# Replacements in a helical minibinder against a DUF7673 protein

A tryptophan on one helix of the target, a DUF7673 domain-containing protein from Acetobacteraceae, offers its broad ring to both helices of an 80-residue minibinder.

Target sequence: MNEEAQKSLSNLISLSYGNDKYQICIKDFLLSWWDEVTFGIFDMHRLSCLDDEKRKDISNVFSYLCLTGFIYPSQSTPYFEKLERLANWEWENREELRTGEHIYG

Starting binder: GVLVLQIYIGMIKAQIAEVQGKIANAAAEKAENPGDSHAVERLQHSINFLSTKLAKLQAKLVRKKRELAEAEERERRRNQ

Here is the predicted structure of the unmutated complex.
């Protein structure tokens, strides 16, 4: 992964830890790629809710995915572990929002 | 109370059923595409992730059922 795509992915992951509209949009984009069975497919029209800076980050990541053929990331990559942590956090977040229990579990 | 716990238990049961369905569908898709190594790896990872979550949900269900039984016992004692 090139340096620009790595920076964009790291920024998008860090922005995904929350429940603001833009945060939900970003993590749905990331998690639909990482595990669509668990998190569902992503509606690209939702990208209109992001500002230019966040859309630029999305574009950098998406360009990387296109260049790699949308192949599932190796478990040895550092961003696989970051995405897995985000997925675990989001699972607990959704469960807490559903039940009304503490958001951070 | 009793009513809130009954609602929680219903929600947990619904979530367990949803997760079990996702696991079954992913397993079926994996079996239909044995030569697609990327799909097999992706689907197996999803199955592993969901299986871990299923175990936690089942444990939570056991705990909530115990809490309900305790709440029902307290309610019976108050009505005596």
């Amino acid at each position: 992964m090139n340096e620009e795509a790595q920076k964009s992915l790291s920024n998008l992951i860090s922005l995904s830890y929350g429940n603001d509209k833009y945060q939900i949009c970003i993590k749905d984009f990331l998690l639909s790629w990482w595990d669509e069975v668990t998190f569902g497919i992503f509606d690209m029209h939702r990208l209109s809710c992001l500002d230019d800076e966040k859309r630029k980050d999305i574009s950098n990541v998406f360009s990387y995915l296109c260049l790699t053929g949308f192949i599932y990331p190796s478990q040895s990559t550092p961003y696989f572990e970051k995405l897995e942590r985000l997925a675990n956090w989001e699972w607990e977040n959704r469960e807490e929002l559903r039940t009304g229990e503490h958001i951070y579990g | 109370g009793v009513l809130v716990l009954q609602i929680y238990i219903g929600m947990i049961k619904a979530q367990i059923a949803e997760v079990q369905g996702k696991i079954a569908n992913a397993a079926a898709e994996k079996a239909e595409n044995p030569g697609d190594s990327h799909a097999v790896e992706r689907l197996q990872h999803s199955i592993n992730f969901l299986s871990t979550k299923l175990a936690k949900l089942q444990a939570k269900l056991v705990r909530k059922k115990r809490e309900l039984a305790e709440a029902e016992e307290r309610e019976r004692r108050r009505n005596q």

All structures here, and the effect of every replacement, are computed rather than measured. Each mutant is compared with the baseline, the best design so far. Replaced residues belong to the binder, and the partners they touch belong to the target.

## K22L and K53Y

K22 touches target V37 and hydrogen-bonds to the T38 backbone, while K53 hydrogen-bonds to N88 and lies against the tryptophan, W91. Replacing both is predicted to be very damaging. No reliable binding pose emerges. Lost hydrogen bonds may be responsible, but the two effects cannot be separated.

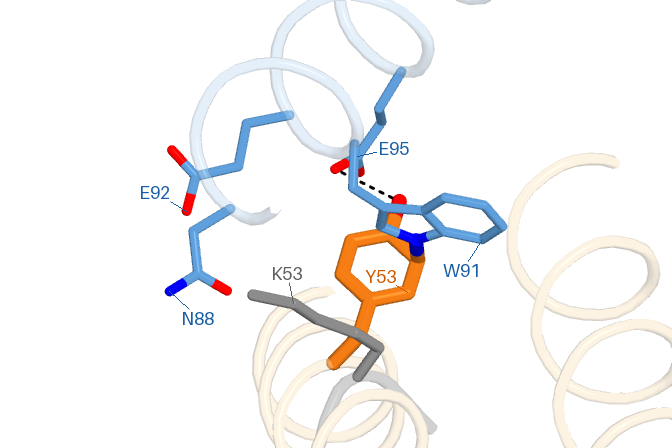
K53Y near target N88, W91, E92 and E95, with the old side chain gray, the new one orange and target residues blue. In every panel, a dashed line is a polar contact in that particular model; some don't hold up in repeat predictions, and the text doesn't count them.

## S46K

S46 hydrogen-bonds to target D35 and touches V37. The calculation strongly disfavors lysine here and cannot place the binder with confidence. Although its charge complements D35, lysine is probably too long for the space.

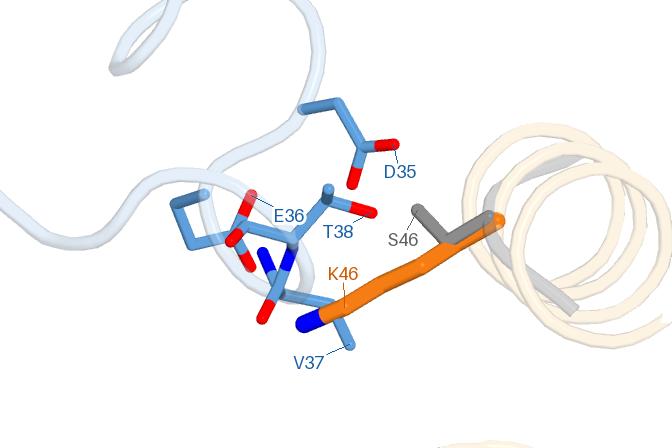
S46K overlaid on the baseline pose, beside target D35, E36, V37 and T38.

## M11L and N48D

M11 rests on target T99, whereas N48 has no consistent partner. The pair is predicted to be advantageous and enters the baseline. L11 only grazes T99, D48 remains unpartnered, and binder H45 gains a hydrogen bond to E84. These contacts do not reveal which replacement helps.

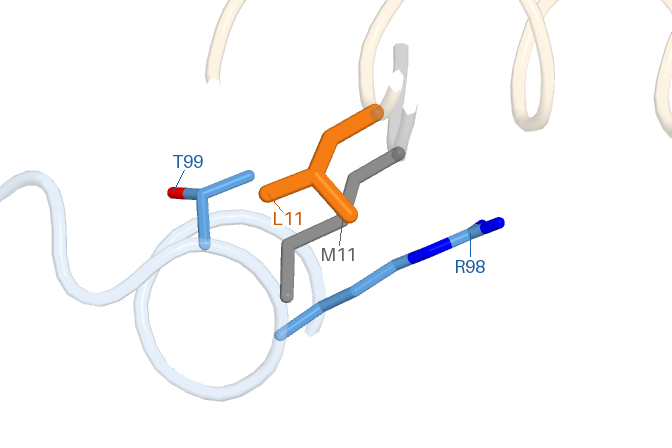
M11L beside target R98 and T99.

## Y8F and K53R

Y8 now brushes target T99, and K53 meets N88 and W91. This mutant is disfavored. F8 sits more firmly on T99 and R53 keeps the lysine's partners, so the contacts leave the decline unexplained.

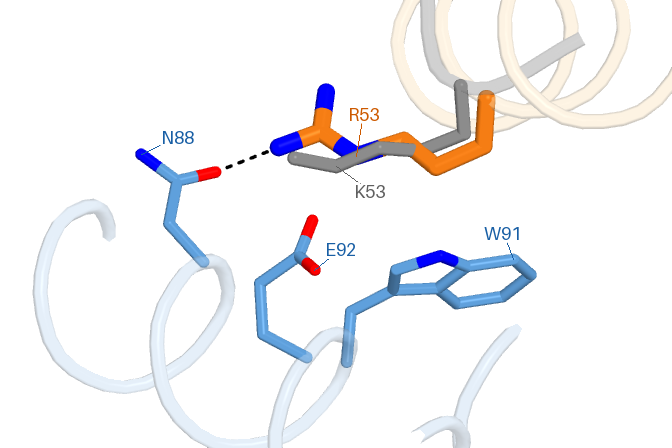
K53R beside target N88, W91 and E92.

## Q15F

Q15, on the first helix, touches target R98. Phenylalanine is favored and is carried forward. Its ring reaches W91, E95 and R98, while binder Y8 settles against G100, and binder L11 and I12 against T99. Covering the tryptophan and the neighboring side-chain carbons probably outweighs losses elsewhere, including the bond from binder H45 to E84.

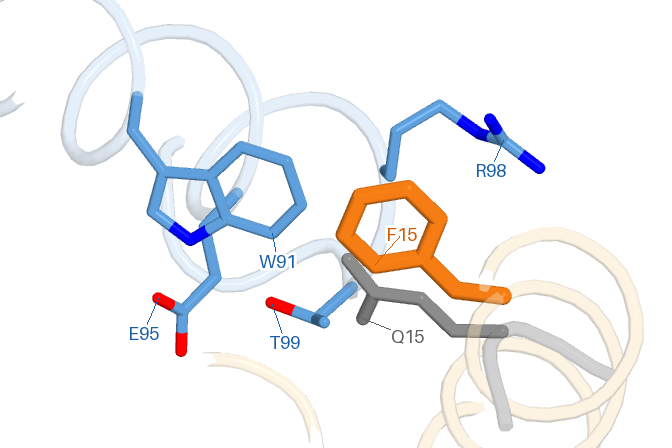
Q15F among target W91, E95, R98 and T99.

## F15W

Tryptophan enlarges the ring that lies against target W91, E95 and R98. The replacement is predicted to be damaging. W15 keeps those partners and adds R94, but binder I12, F49 and L57 lose contact with T99, W34 and E95, respectively. The extra bulk may shift both helices.

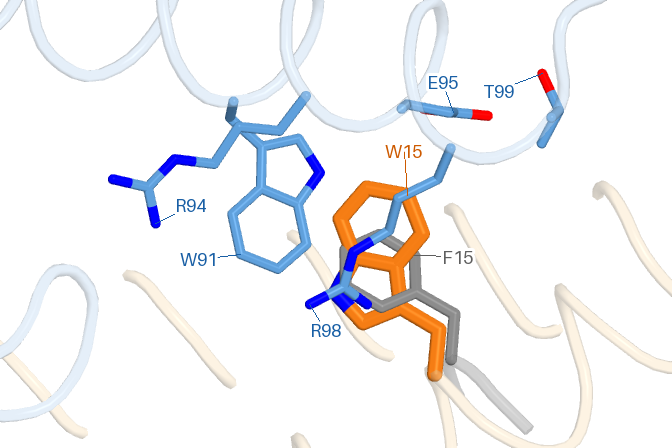
F15W among target W91, R94, E95, R98 and T99.

## S46E and K60H

S46 hydrogen-bonds to target D35, and K60, farther along the second helix, forms salt bridges with E95 and E101. The mutant is heavily disfavored, with no dependable pose. Glutamate may crowd and repel D35, and the mostly neutral histidine is a poor substitute for lysine's charge. Either could account for the result.

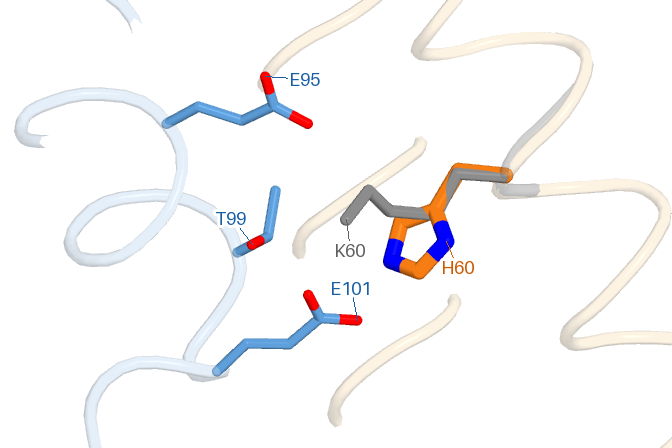
K60H overlaid on the baseline pose, near target E95, T99 and E101.

## A26G and F49L

A26 touches target V37, while F49 nestles among W34, T38, F39, A87 and W91. Shrinking both is predicted to be severely damaging, and the binder's placement becomes uncertain. Leucine may underfill this hydrophobic pocket, glycine may loosen the first helix, or both.

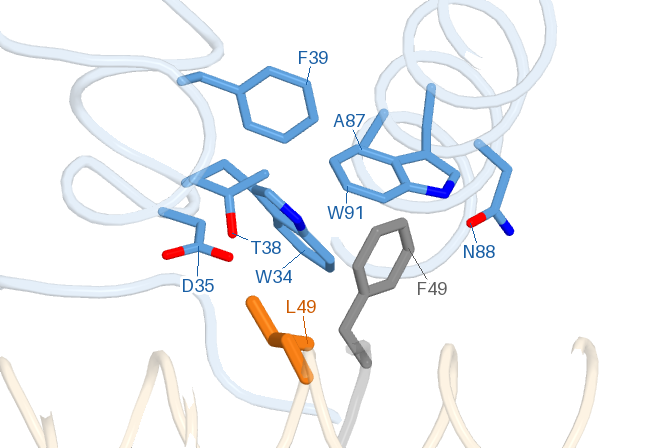
F49L among target W34, T38, F39, A87 and W91.

## F15W and K53R

F15 and K53 approach target W91 from different helices. The calculation disfavors enlarging them together. W15 adds R94 and R53 retains N88 and W91, but binder Y8, I12 and E41 lose their respective contacts with G100, T99 and Y72. Since F15W is disfavored alone, arginine need not be the cause.

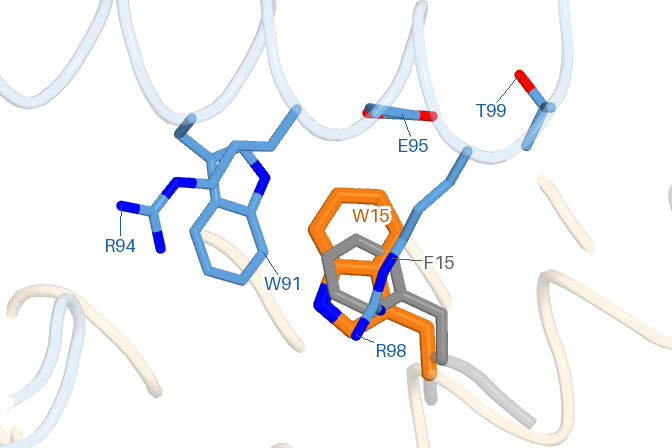
F15W near target W91, R94, E95, R98 and T99.

## Y8Q and H38Y

Y8 and H38 touch separate target loops, at G100 and I71. This combination is predicted to be advantageous and joins the baseline. Q8 hydrogen-bonds to the G100 backbone, and Y38 spreads across F70, I71 and Y72. Both the polar bond and the wider aromatic packing are plausible gains, though neither is tested alone.

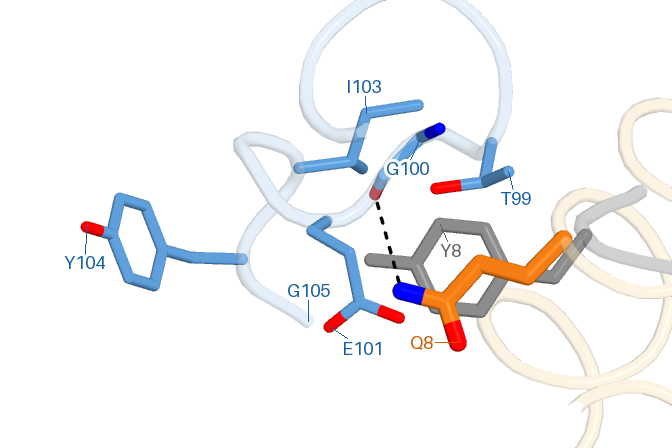
Y8Q beside target T99, G100, E101, I103, Y104 and G105.

## L57A

L57, on the second helix, leans against target E95. Trimming it to alanine is strongly disfavored. A57 scarcely reaches E95, binder K60 loses its salt bridge to that residue, and binder Q8 leaves G100. The leucine seems to brace the surrounding polar contacts.

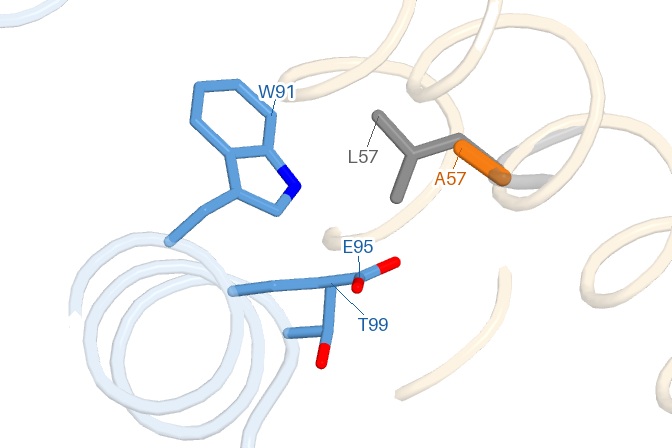
L57A near target W91, E95 and T99.

## F15I and E41M

F15 spans target W91, E95 and R98, and E41 touches Y72. The mutant is predicted to be damaging. I15 reaches only R98, M41 has no lasting partner, and binder Q8 loses G100. Branched isoleucine probably covers less than a flat ring, although E41M may contribute.

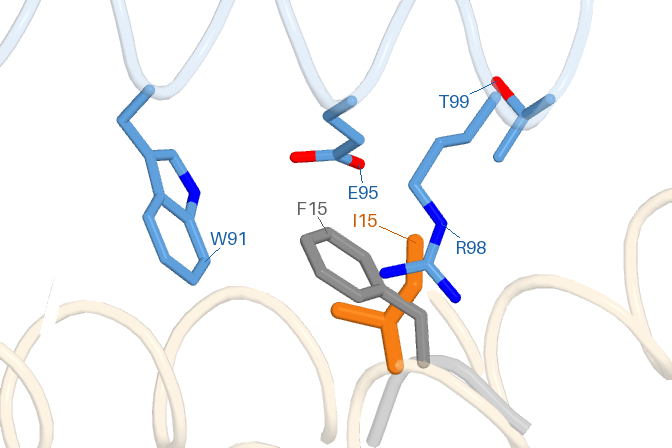
F15I among target W91, E95, R98 and T99.

## F15W alongside Q8 and Y38

In the present baseline, F15 still lies against target W91, E95 and R98. Tryptophan is again disfavored. It adds T99, but binder Q8 parts from G100 and binder L57 from E95. As before, a local gain appears to disturb the fit elsewhere.

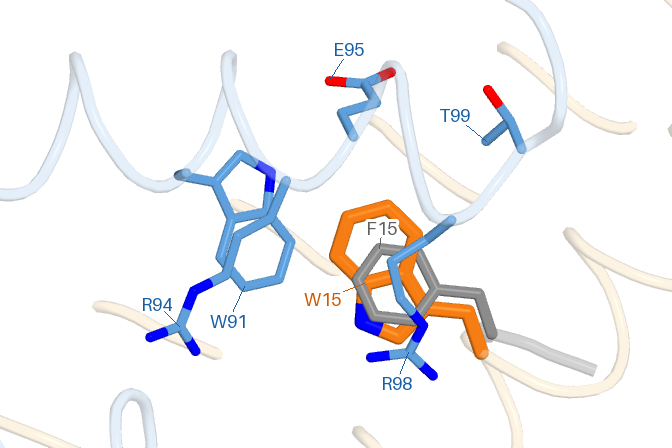
F15W beside target W91, R94, E95, R98 and T99.

## F49K and L50R

F49 and L50 both contact target T38 and W91, with F49 also reaching F39 and A87. Introducing two positive charges is predicted to be highly damaging. No convincing pose remains, plausibly because burying charge in a largely nonpolar patch costs favorable interactions with water.

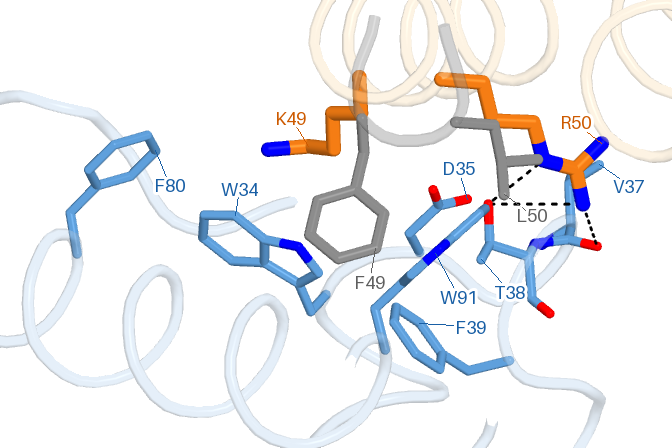
F49K and L50R near target W34, T38, F39, F80 and W91.

## E18L

E18, on the first helix, forms a salt bridge with target R98. The calculation strongly disfavors leucine and leaves the complex poorly defined. Leucine cannot pair with arginine's charge, which suggests that this bridge helps position the helix.

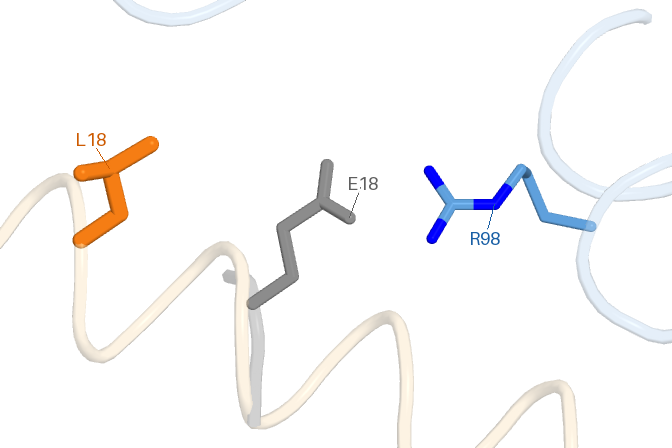
E18L overlaid on the baseline pose, beside target R98.

## K53E

K53 hydrogen-bonds to target N88 and lies along W91. Reversing its charge is predicted to be damaging. E53 touches and hydrogen-bonds to W91, but gives up N88 and sits near the negative E95, while binder F49 loses F39 and A87. Repulsion may unsettle the adjacent pocket.

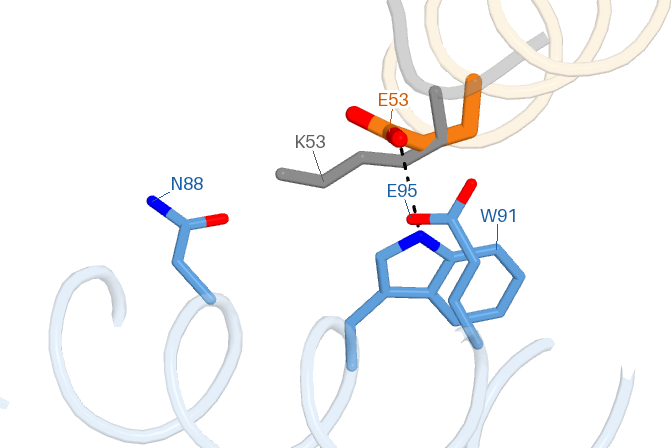
K53E near target N88, W91 and E95.

## Q8M and K53R

Q8 hydrogen-bonds to the target backbone at G100, and K53 to N88. This pair is sharply disfavored and yields no trustworthy pose. Methionine lacks glutamine's hydrogen-bonding amide, a possible cause, but arginine's share is unknown.

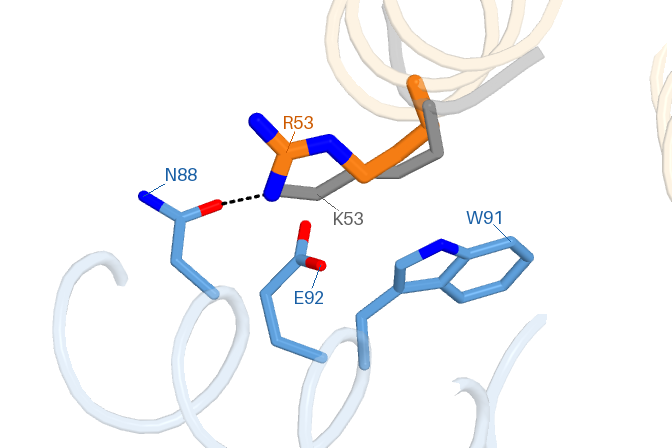
K53R near target N88, W91 and E92.

## F15Q

This replacement restores the original glutamine where F15 covers target W91, E95 and R98. It is predicted to be very damaging. Q15 hydrogen-bonds to E95, but the ring's packing disappears, binder Q8 loses G100, and binder L11 loses T99. A hydrogen bond apparently cannot compensate for that broad contact.

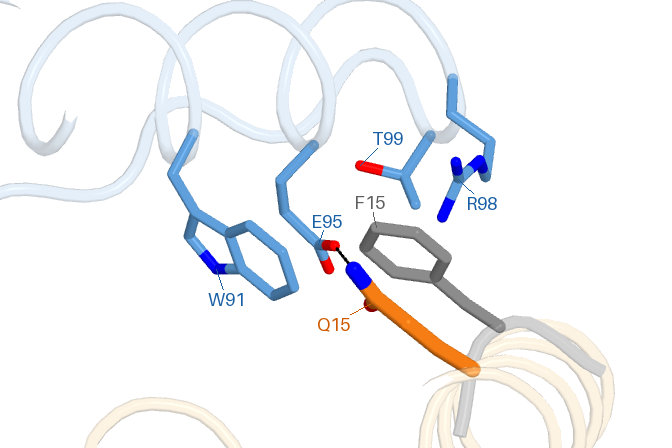
F15Q among target W91, E95, R98 and T99.

## The design with Y8Q, M11L, Q15F, H38Y and N48D

The best design overall is: GVLVLQIQIGLIKAFIAEVQGKIANAAAEKAENPGDSYAVERLQHSIDFLSTKLAKLQAKLVRKKRELAEAEERERRRNQ

The calculation favors it by a wide margin over the starting binder and models its interface with confidence.

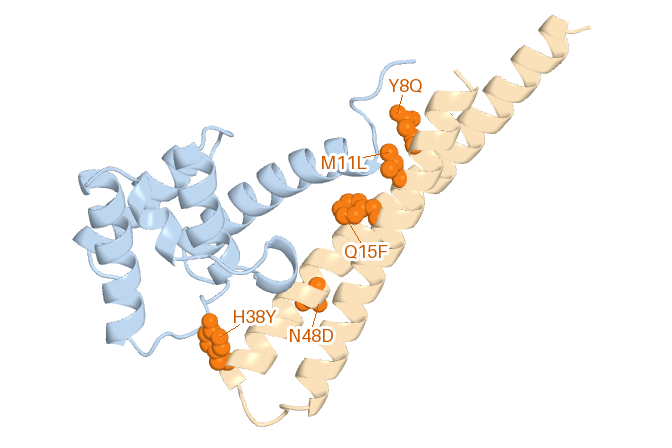
The final complex, with the target pale blue, the binder pale orange and side chains that differ from the start as orange spheres.

## What this target wants from a binder

The predictions favor a hydrophobic center around target W91, supplied by binder F15, F49 and L50, with binder L57 nearby against E95. At position 15, phenylalanine outranks tryptophan and glutamine, suggesting that both ring character and size matter.

Around this center, they favor complementary polar groups: binder E18 opposite R98, binder K53 at N88, and binder K60 between E95 and E101. Binder position 46 appears to need a small hydrogen-bonding residue beside D35. At the target's loops, binder Q8 and Y38 are favored as a pair, providing an amide for the G100 backbone and a ring for F70, I71 and Y72.

The predictions argue against long charged side chains at binder position 46, charging positions 49 and 50 together, a negative charge at 53, trimming 57, and removing the acid at 18. They also caution against extra bulk that gains one contact while displacing others.